Interviewer: The target is a bacterial ABM domain-containing protein, and the binder is a 73-residue minibinder.

Target sequence: MYIVNVPIQIKEGFKEQFVAGIKENASHAQNDESGCLQFNVIQDSNDSNRIWVYEVYKDEAAFAAHQQSPHYLKFRGMSDEWRADTSAQGAGRGCANIWPPDDDWS

Starting binder: GLAEAKARYDRTRRRFYRAVYALSGRIDYIKSLGGDPSESEQRTYDRLRAEFRKATAEYDAADKVYQAELAKQ

A model of the two together, with the target as the first chain:
């Protein structure tokens, strides 16, 4: 498995637009991409403008295919102005699963 | 009808892909610079973002019409 576990900081005033956009992206990823196994959008309880994405792909090629999809490209284009410039957004891309074992995931 | 809706969908989809690849490339370029973009770089970004927004809106509208026509079949 290929895991993406990244924080995203949203600019003040853009949370509603960002959340709506990322939900649409996540829904299409789960429905339209056989290689997207899970896509969670998580809000930080201590900072309502900090979103975490937890994405599970069958392999790195499946993640690369996600990044070429029209729903991802649409979201990237829309959300670029909604993001704060703090750049932890690349961190946690390409994580490996240690536990539970890959074969136990349903 | 269905043929007209498909033609509009196909046309707007091509425009959308052209616009989104241009904007994504510009975003990547600006991030590679490490500092604030120049006024010229910002004007280019703004132009590409405006085209992206227009192309996306037209593509979304065409897709909805096309899906509605497909559902009648």
């Amino acid at each position: 498995m290929y895991i993406v576990n990244v924080p995203i900081q949203i600019k003040e005033g853009f949370k509603e637009q960002f959340v709506a956009g990322i939900k649409e992206n996540a829904s299409h990823a789960q429905n339209d991409e056989s290689g997207c196994l899970q896509f969670n959008v998580i809000q930080d309880s201590n900072d309502s403008n900090r979103i975490w994405v937890y994405e599970v792909y069958k392999d790195e090629a499946a993640f690369a295919a996600h990044q070429q999809s029209p729903h991802y490209l649409k979201f990237r284009g829309m959300s670029d102005e909604w993001r704060a410039d703090t750049s932890a957004q690349g961190a946690g891309r390409g994580c490996a699963n240690i536990w539970p074992p890959d074969d136990d995931w349903s | 009808g269905l043929a007209e809706a498909k033609a509009r969908y196909d046309r707007t989809r091509r425009r959308f892909y052209r616009a989104v690849y241009a904007l994504s490339g510009r975003i990547d370029y600006i991030k590679s610079l490490g500092g604030d973009p120049s006024e010229s770089e910002q004007r280019t970004y703004d132009r590409l973002r405006a085209e992206f927004r227009k192309a996306t809106a037209e593509y979304d509208a065409a897709d909805k019409v096309y899906q509605a026509e497909l559902a009648k079949q």

Where do they meet?

Designer: Two binder helices lie against a mostly helical stretch of the target, from Q68 to E81. There the target offers nonpolar P70, L73 and M78, a glycine at G77, and charged K74, R76, D80 and E81. Every structure and binding outcome discussed here is computed, not measured.

Interviewer: In the first trial, would L23F strengthen the binder's grip on the target?

Designer: Yes, predicted binding is far stronger. Position 23, on the binder's first helix, rests against target G77 as either leucine or phenylalanine. Glycine has no side chain, so a broad ring may cover the exposed backbone better. Neighbouring contacts shift too: binder Y21 gains a hydrogen bond to the target's Q68 backbone, for instance, while binder R49 loses its bond to the G77 backbone. This variant becomes the parent, the design that mutations are made on and compared with.

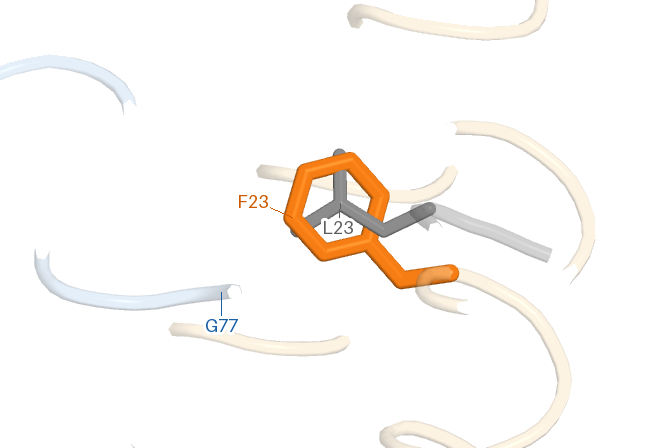
L23F is shown beside target G77, with the old side chain gray, the new one orange and the target blue. In every panel, a dashed line is a polar contact in that particular model; only those that persist from model to model count as bonds in the text.

Interviewer: How does S24L stack up against the parent?

Designer: Ahead of it in predicted binding, so it is kept. The serine, on the first helix, touches target L73 and hydrogen-bonds to target R76. Leucine gives those up and lies against R76, whose side chain has a nonpolar stretch that plausibly suits it. Meanwhile, the hydrogen bond to the target's Q68 backbone passes from binder Y21 to Y17, and binder F16 gains contact with target P70 and L73.

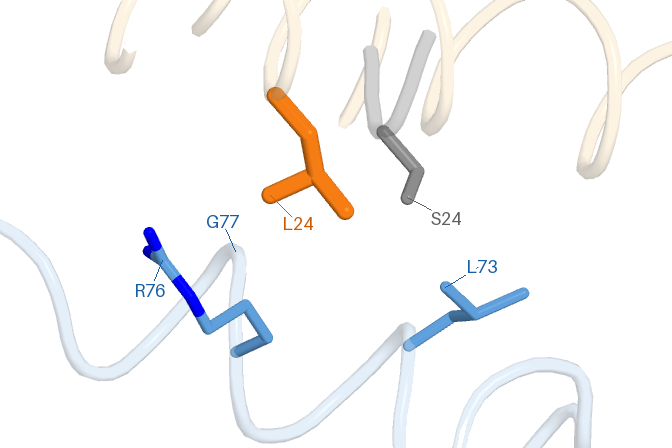
S24L is shown with target L73, R76 and G77.

Interviewer: Rate R13L+R53Y as positive, negative or null for affinity.

Designer: Positive, by the prediction, and both mutations join the parent. On the first helix, R13 only grazes target P70, whereas leucine settles against that ring. On the second, R53 forms a salt bridge with target E81, which tyrosine trades for contact with target M78. The added nonpolar packing may outweigh the losses, which include the hydrogen bond from binder Y45 to target D80. Since the mutations come together, neither can take the credit alone.

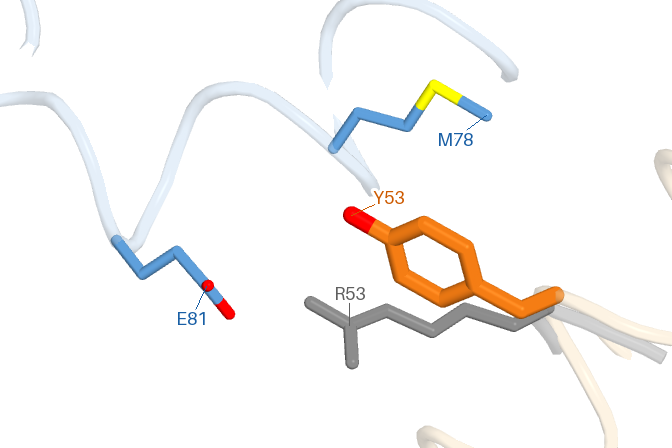
R53Y is shown with target M78 and E81.

Interviewer: Tell me whether F23Y+D28E gains or loses affinity.

Designer: Neither; modelled affinity is about the same, and the parent stays. Both positions are on the first helix. Tyrosine covers target G77 as phenylalanine does, and binder residue 28 only brushes target R76, even with glutamate's longer reach.

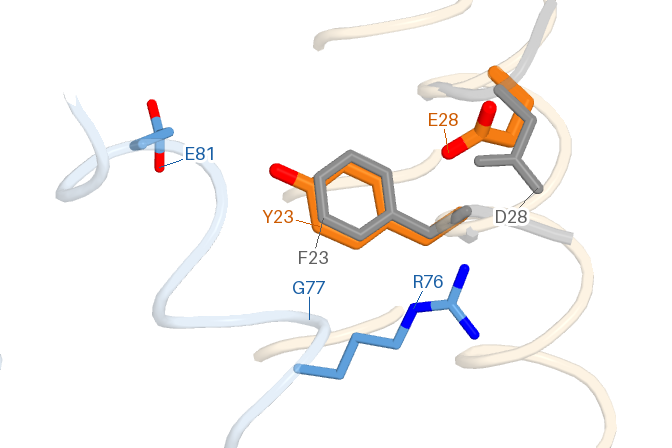
F23Y+D28E is shown with target R76, G77 and E81.

Interviewer: What does D60T do to affinity?

Designer: Nothing meaningful in the prediction, so D60 remains. This aspartate on the second helix forms a salt bridge with target K74, which threonine scarcely reaches. The bridge may be worth little overall, as is common when water competes for the charges.

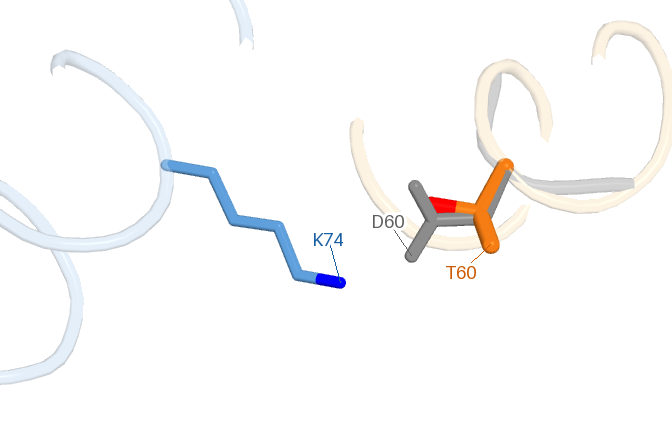
D60T is shown with target K74.

Interviewer: Would K54R tighten the grip?

Designer: No, computed binding stays roughly where it is, and the mutation is left out. Neither lysine nor arginine makes lasting contact with the target from this spot on the second helix, and the charge is unchanged.

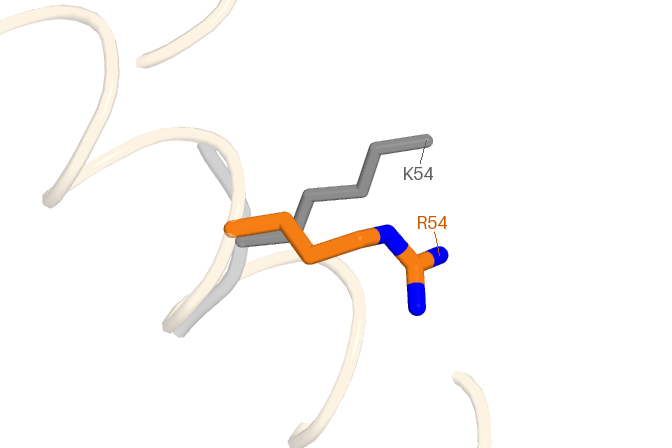
K54R is shown with no target residue near enough to draw.

Interviewer: How does Y21Q compare with the parent?

Designer: Roughly level in predicted binding, so the parent stands. The tyrosine, on the first helix, leans on target L73. Glutamine loses that contact and just skims target Q68, which suggests that the ring contributes little here.

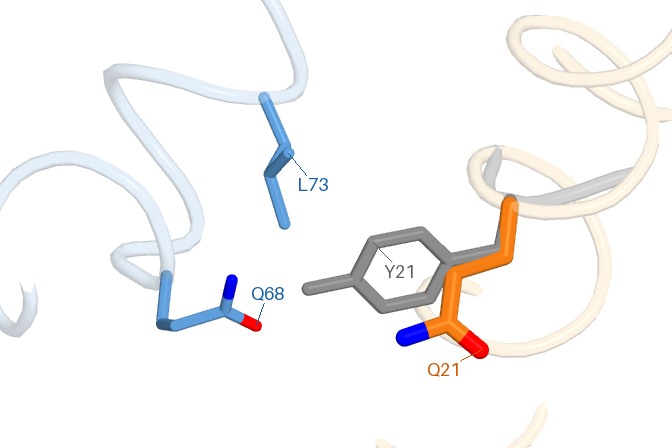
Y21Q is shown with target Q68 and L73.

Interviewer: Is V20L positive, negative or null for affinity?

Designer: Strongly negative, the prediction says, so valine stays. Both side chains reach from the first helix to target L73. With leucine, however, binder L13 loses target P70, and binder F16 loses target P70 and L73. The extra bulk may wedge that part of the helix away. New hydrogen bonds, from binder Y45 to target D80 and from binder Y53 to the target's M78 backbone, apparently cannot compensate.

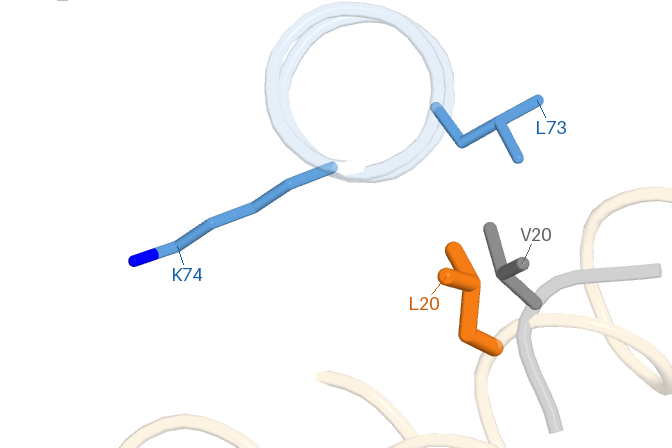
V20L is shown with target L73 and K74.

Interviewer: Does F52I gain or lose affinity?

Designer: It loses a great deal of predicted affinity and is dropped. From the second helix, F52 spreads across target K74, G77 and M78. Isoleucine keeps only G77, and the salt bridge between binder K31 and target D80 also goes, although binder F23 and Y45 pick up contact with D80. A shorter, branched side chain probably cannot span the surface that the ring covers.

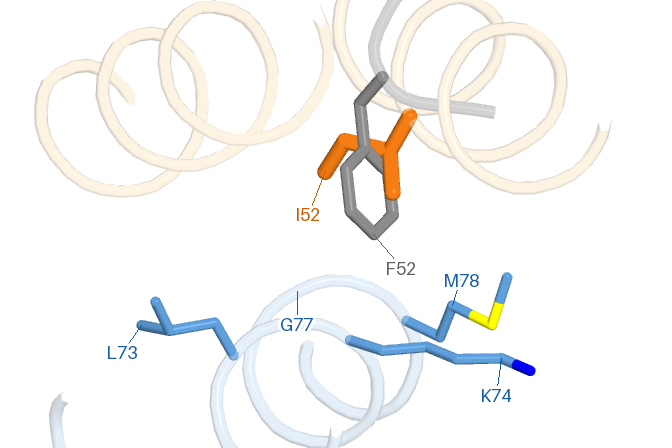
F52I is shown with target L73, K74, G77 and M78.

Interviewer: What does F52W do to affinity?

Designer: It lowers modelled affinity sharply, so the parent keeps F52. Tryptophan still meets target K74, G77 and M78, but binder Y53 loses its hold on M78. The larger ring may crowd its neighbour, though the contacts alone don't explain so large a drop. Taken with isoleucine, this suggests a space closely fitted to phenylalanine.

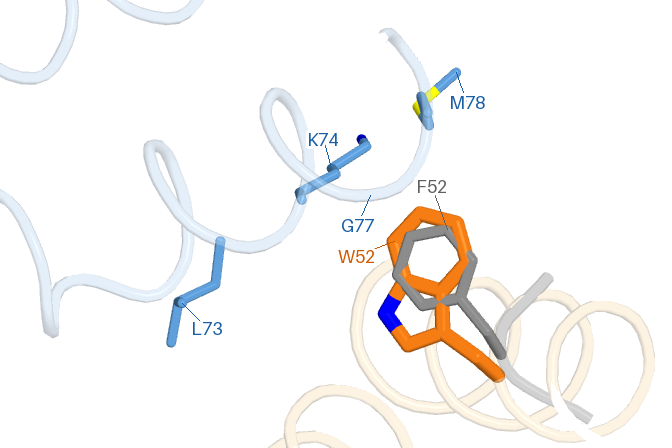
F52W is shown with target L73, K74, G77 and M78.

Interviewer: Would Y21N strengthen binding?

Designer: No, binding is expected to stay about the same, and the parent is unchanged. Asparagine gives up tyrosine's contact with target L73 and finds no stable partner on the target. As with glutamine, that contact seems dispensable.

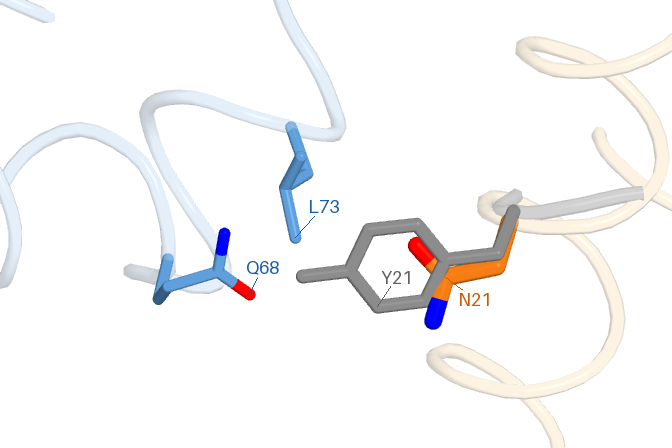
Y21N is shown with target Q68 and L73.

Interviewer: Where does R49K stand against the parent?

Designer: About even in computed binding, so it isn't carried forward. Lysine preserves arginine's salt bridge from the second helix to target E81 and also lies against that residue, while binder Y45 gains a hydrogen bond to it. Either positive side chain appears to serve.

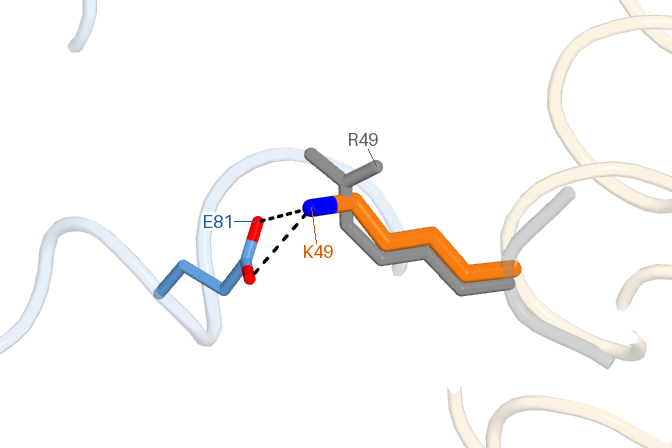
R49K is shown with target E81.

Interviewer: How would you rate R49Y for affinity?

Designer: Negative, going by the prediction, and R49 stays. Tyrosine hardly reaches target E81, and the salt bridge disappears. Binder Y21 and Y45 gain hydrogen bonds to target Q68 and E81 respectively, without making up the difference. Since lysine is tolerated, the missing positive charge is the likely cause.

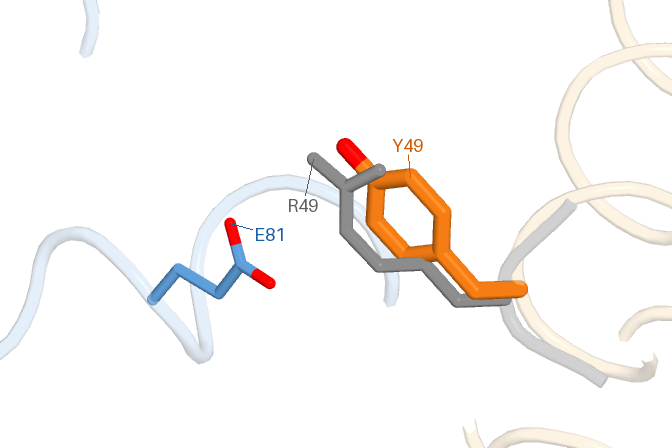
R49Y is shown with target E81.

Interviewer: Tell me whether F23Y on its own gains or loses affinity.

Designer: Neither; predicted affinity is essentially unchanged, and F23 remains. Either ring sits on target G77, so the hydroxyl seems to add nothing. That agrees with the trial pairing it with D28E.

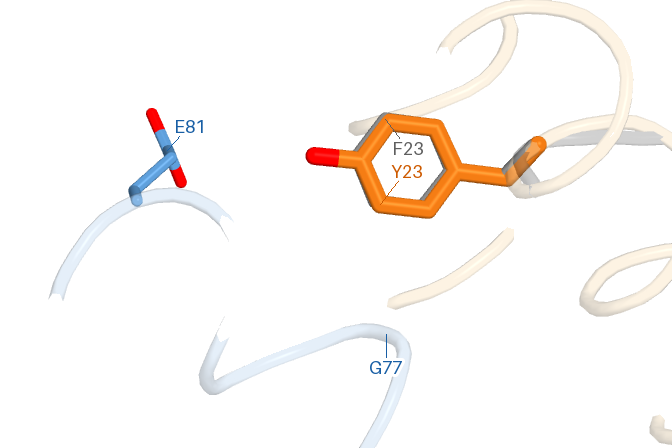
F23Y is shown with target G77 and E81.

Interviewer: What effect does Y21F have on affinity?

Designer: Modelled affinity holds steady, and the parent keeps tyrosine. Phenylalanine maintains the contact with target L73 without the hydroxyl. With glutamine and asparagine also level, this binder position looks permissive.

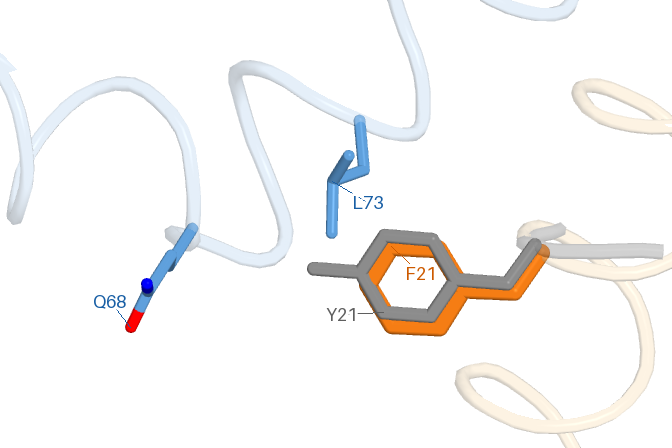
Y21F is shown with target Q68 and L73.

Interviewer: Would R15A improve the grip?

Designer: No, predicted binding hardly moves, and the mutation isn't kept. Neither arginine nor alanine engages the target consistently from this position on the first helix, which probably explains why removing the charge matters so little.

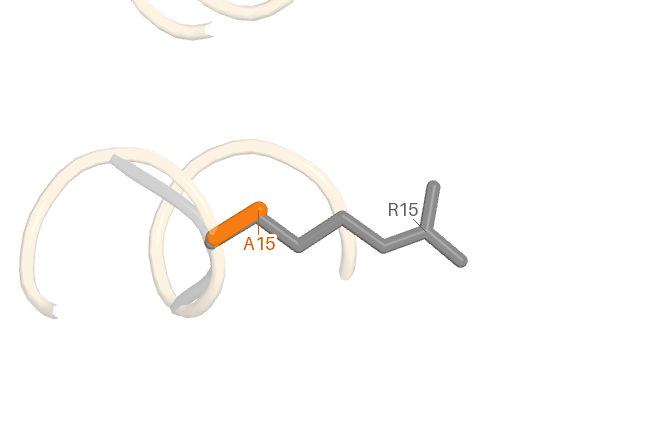
R15A is shown with no target residue near enough to draw.

Interviewer: Which design is best overall?

Designer: The one carrying R13L+L23F+S24L+R53Y. Its predicted binding is far better than the starting binder's, and its interface is modelled with confidence.

Final binder: GLAEAKARYDRTLRRFYRAVYAFLGRIDYIKSLGGDPSESEQRTYDRLRAEFYKATAEYDAADKVYQAELAKQ

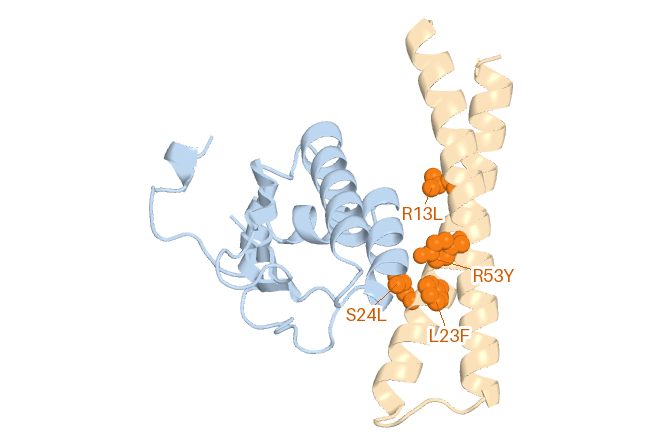
The whole final complex is shown with the target pale blue, the binder pale orange and the side chains that differ from the start as orange spheres.

Interviewer: What does this target want from a binder?

Designer: The predictions favor close-fitting nonpolar cover from target P70 to M78. On the binder's first helix, that means phenylalanine or tyrosine at 23 over target G77, leucine at 24 against target R76, and a compact valine at 20 on target L73. Binder F16 and Y17 also cover target P70 and L73, though no trial varies them.

On the second helix, they favor phenylalanine at 52 across target K74, G77 and M78, and arginine or lysine at 49 opposite target E81. Binder L13 and Y53, on target P70 and M78 respectively, are favored as a pair. Binder positions 15, 21, 28, 54 and 60 tolerate the substitutions tried, even where a contact disappears.

The predictions argue against enlarging binder V20 to leucine, replacing F52 with either smaller isoleucine or bulkier tryptophan, and trading the positive charge at 49 for tyrosine. At 20 and 52, being hydrophobic appears insufficient: the side chain also needs a size and shape that fit.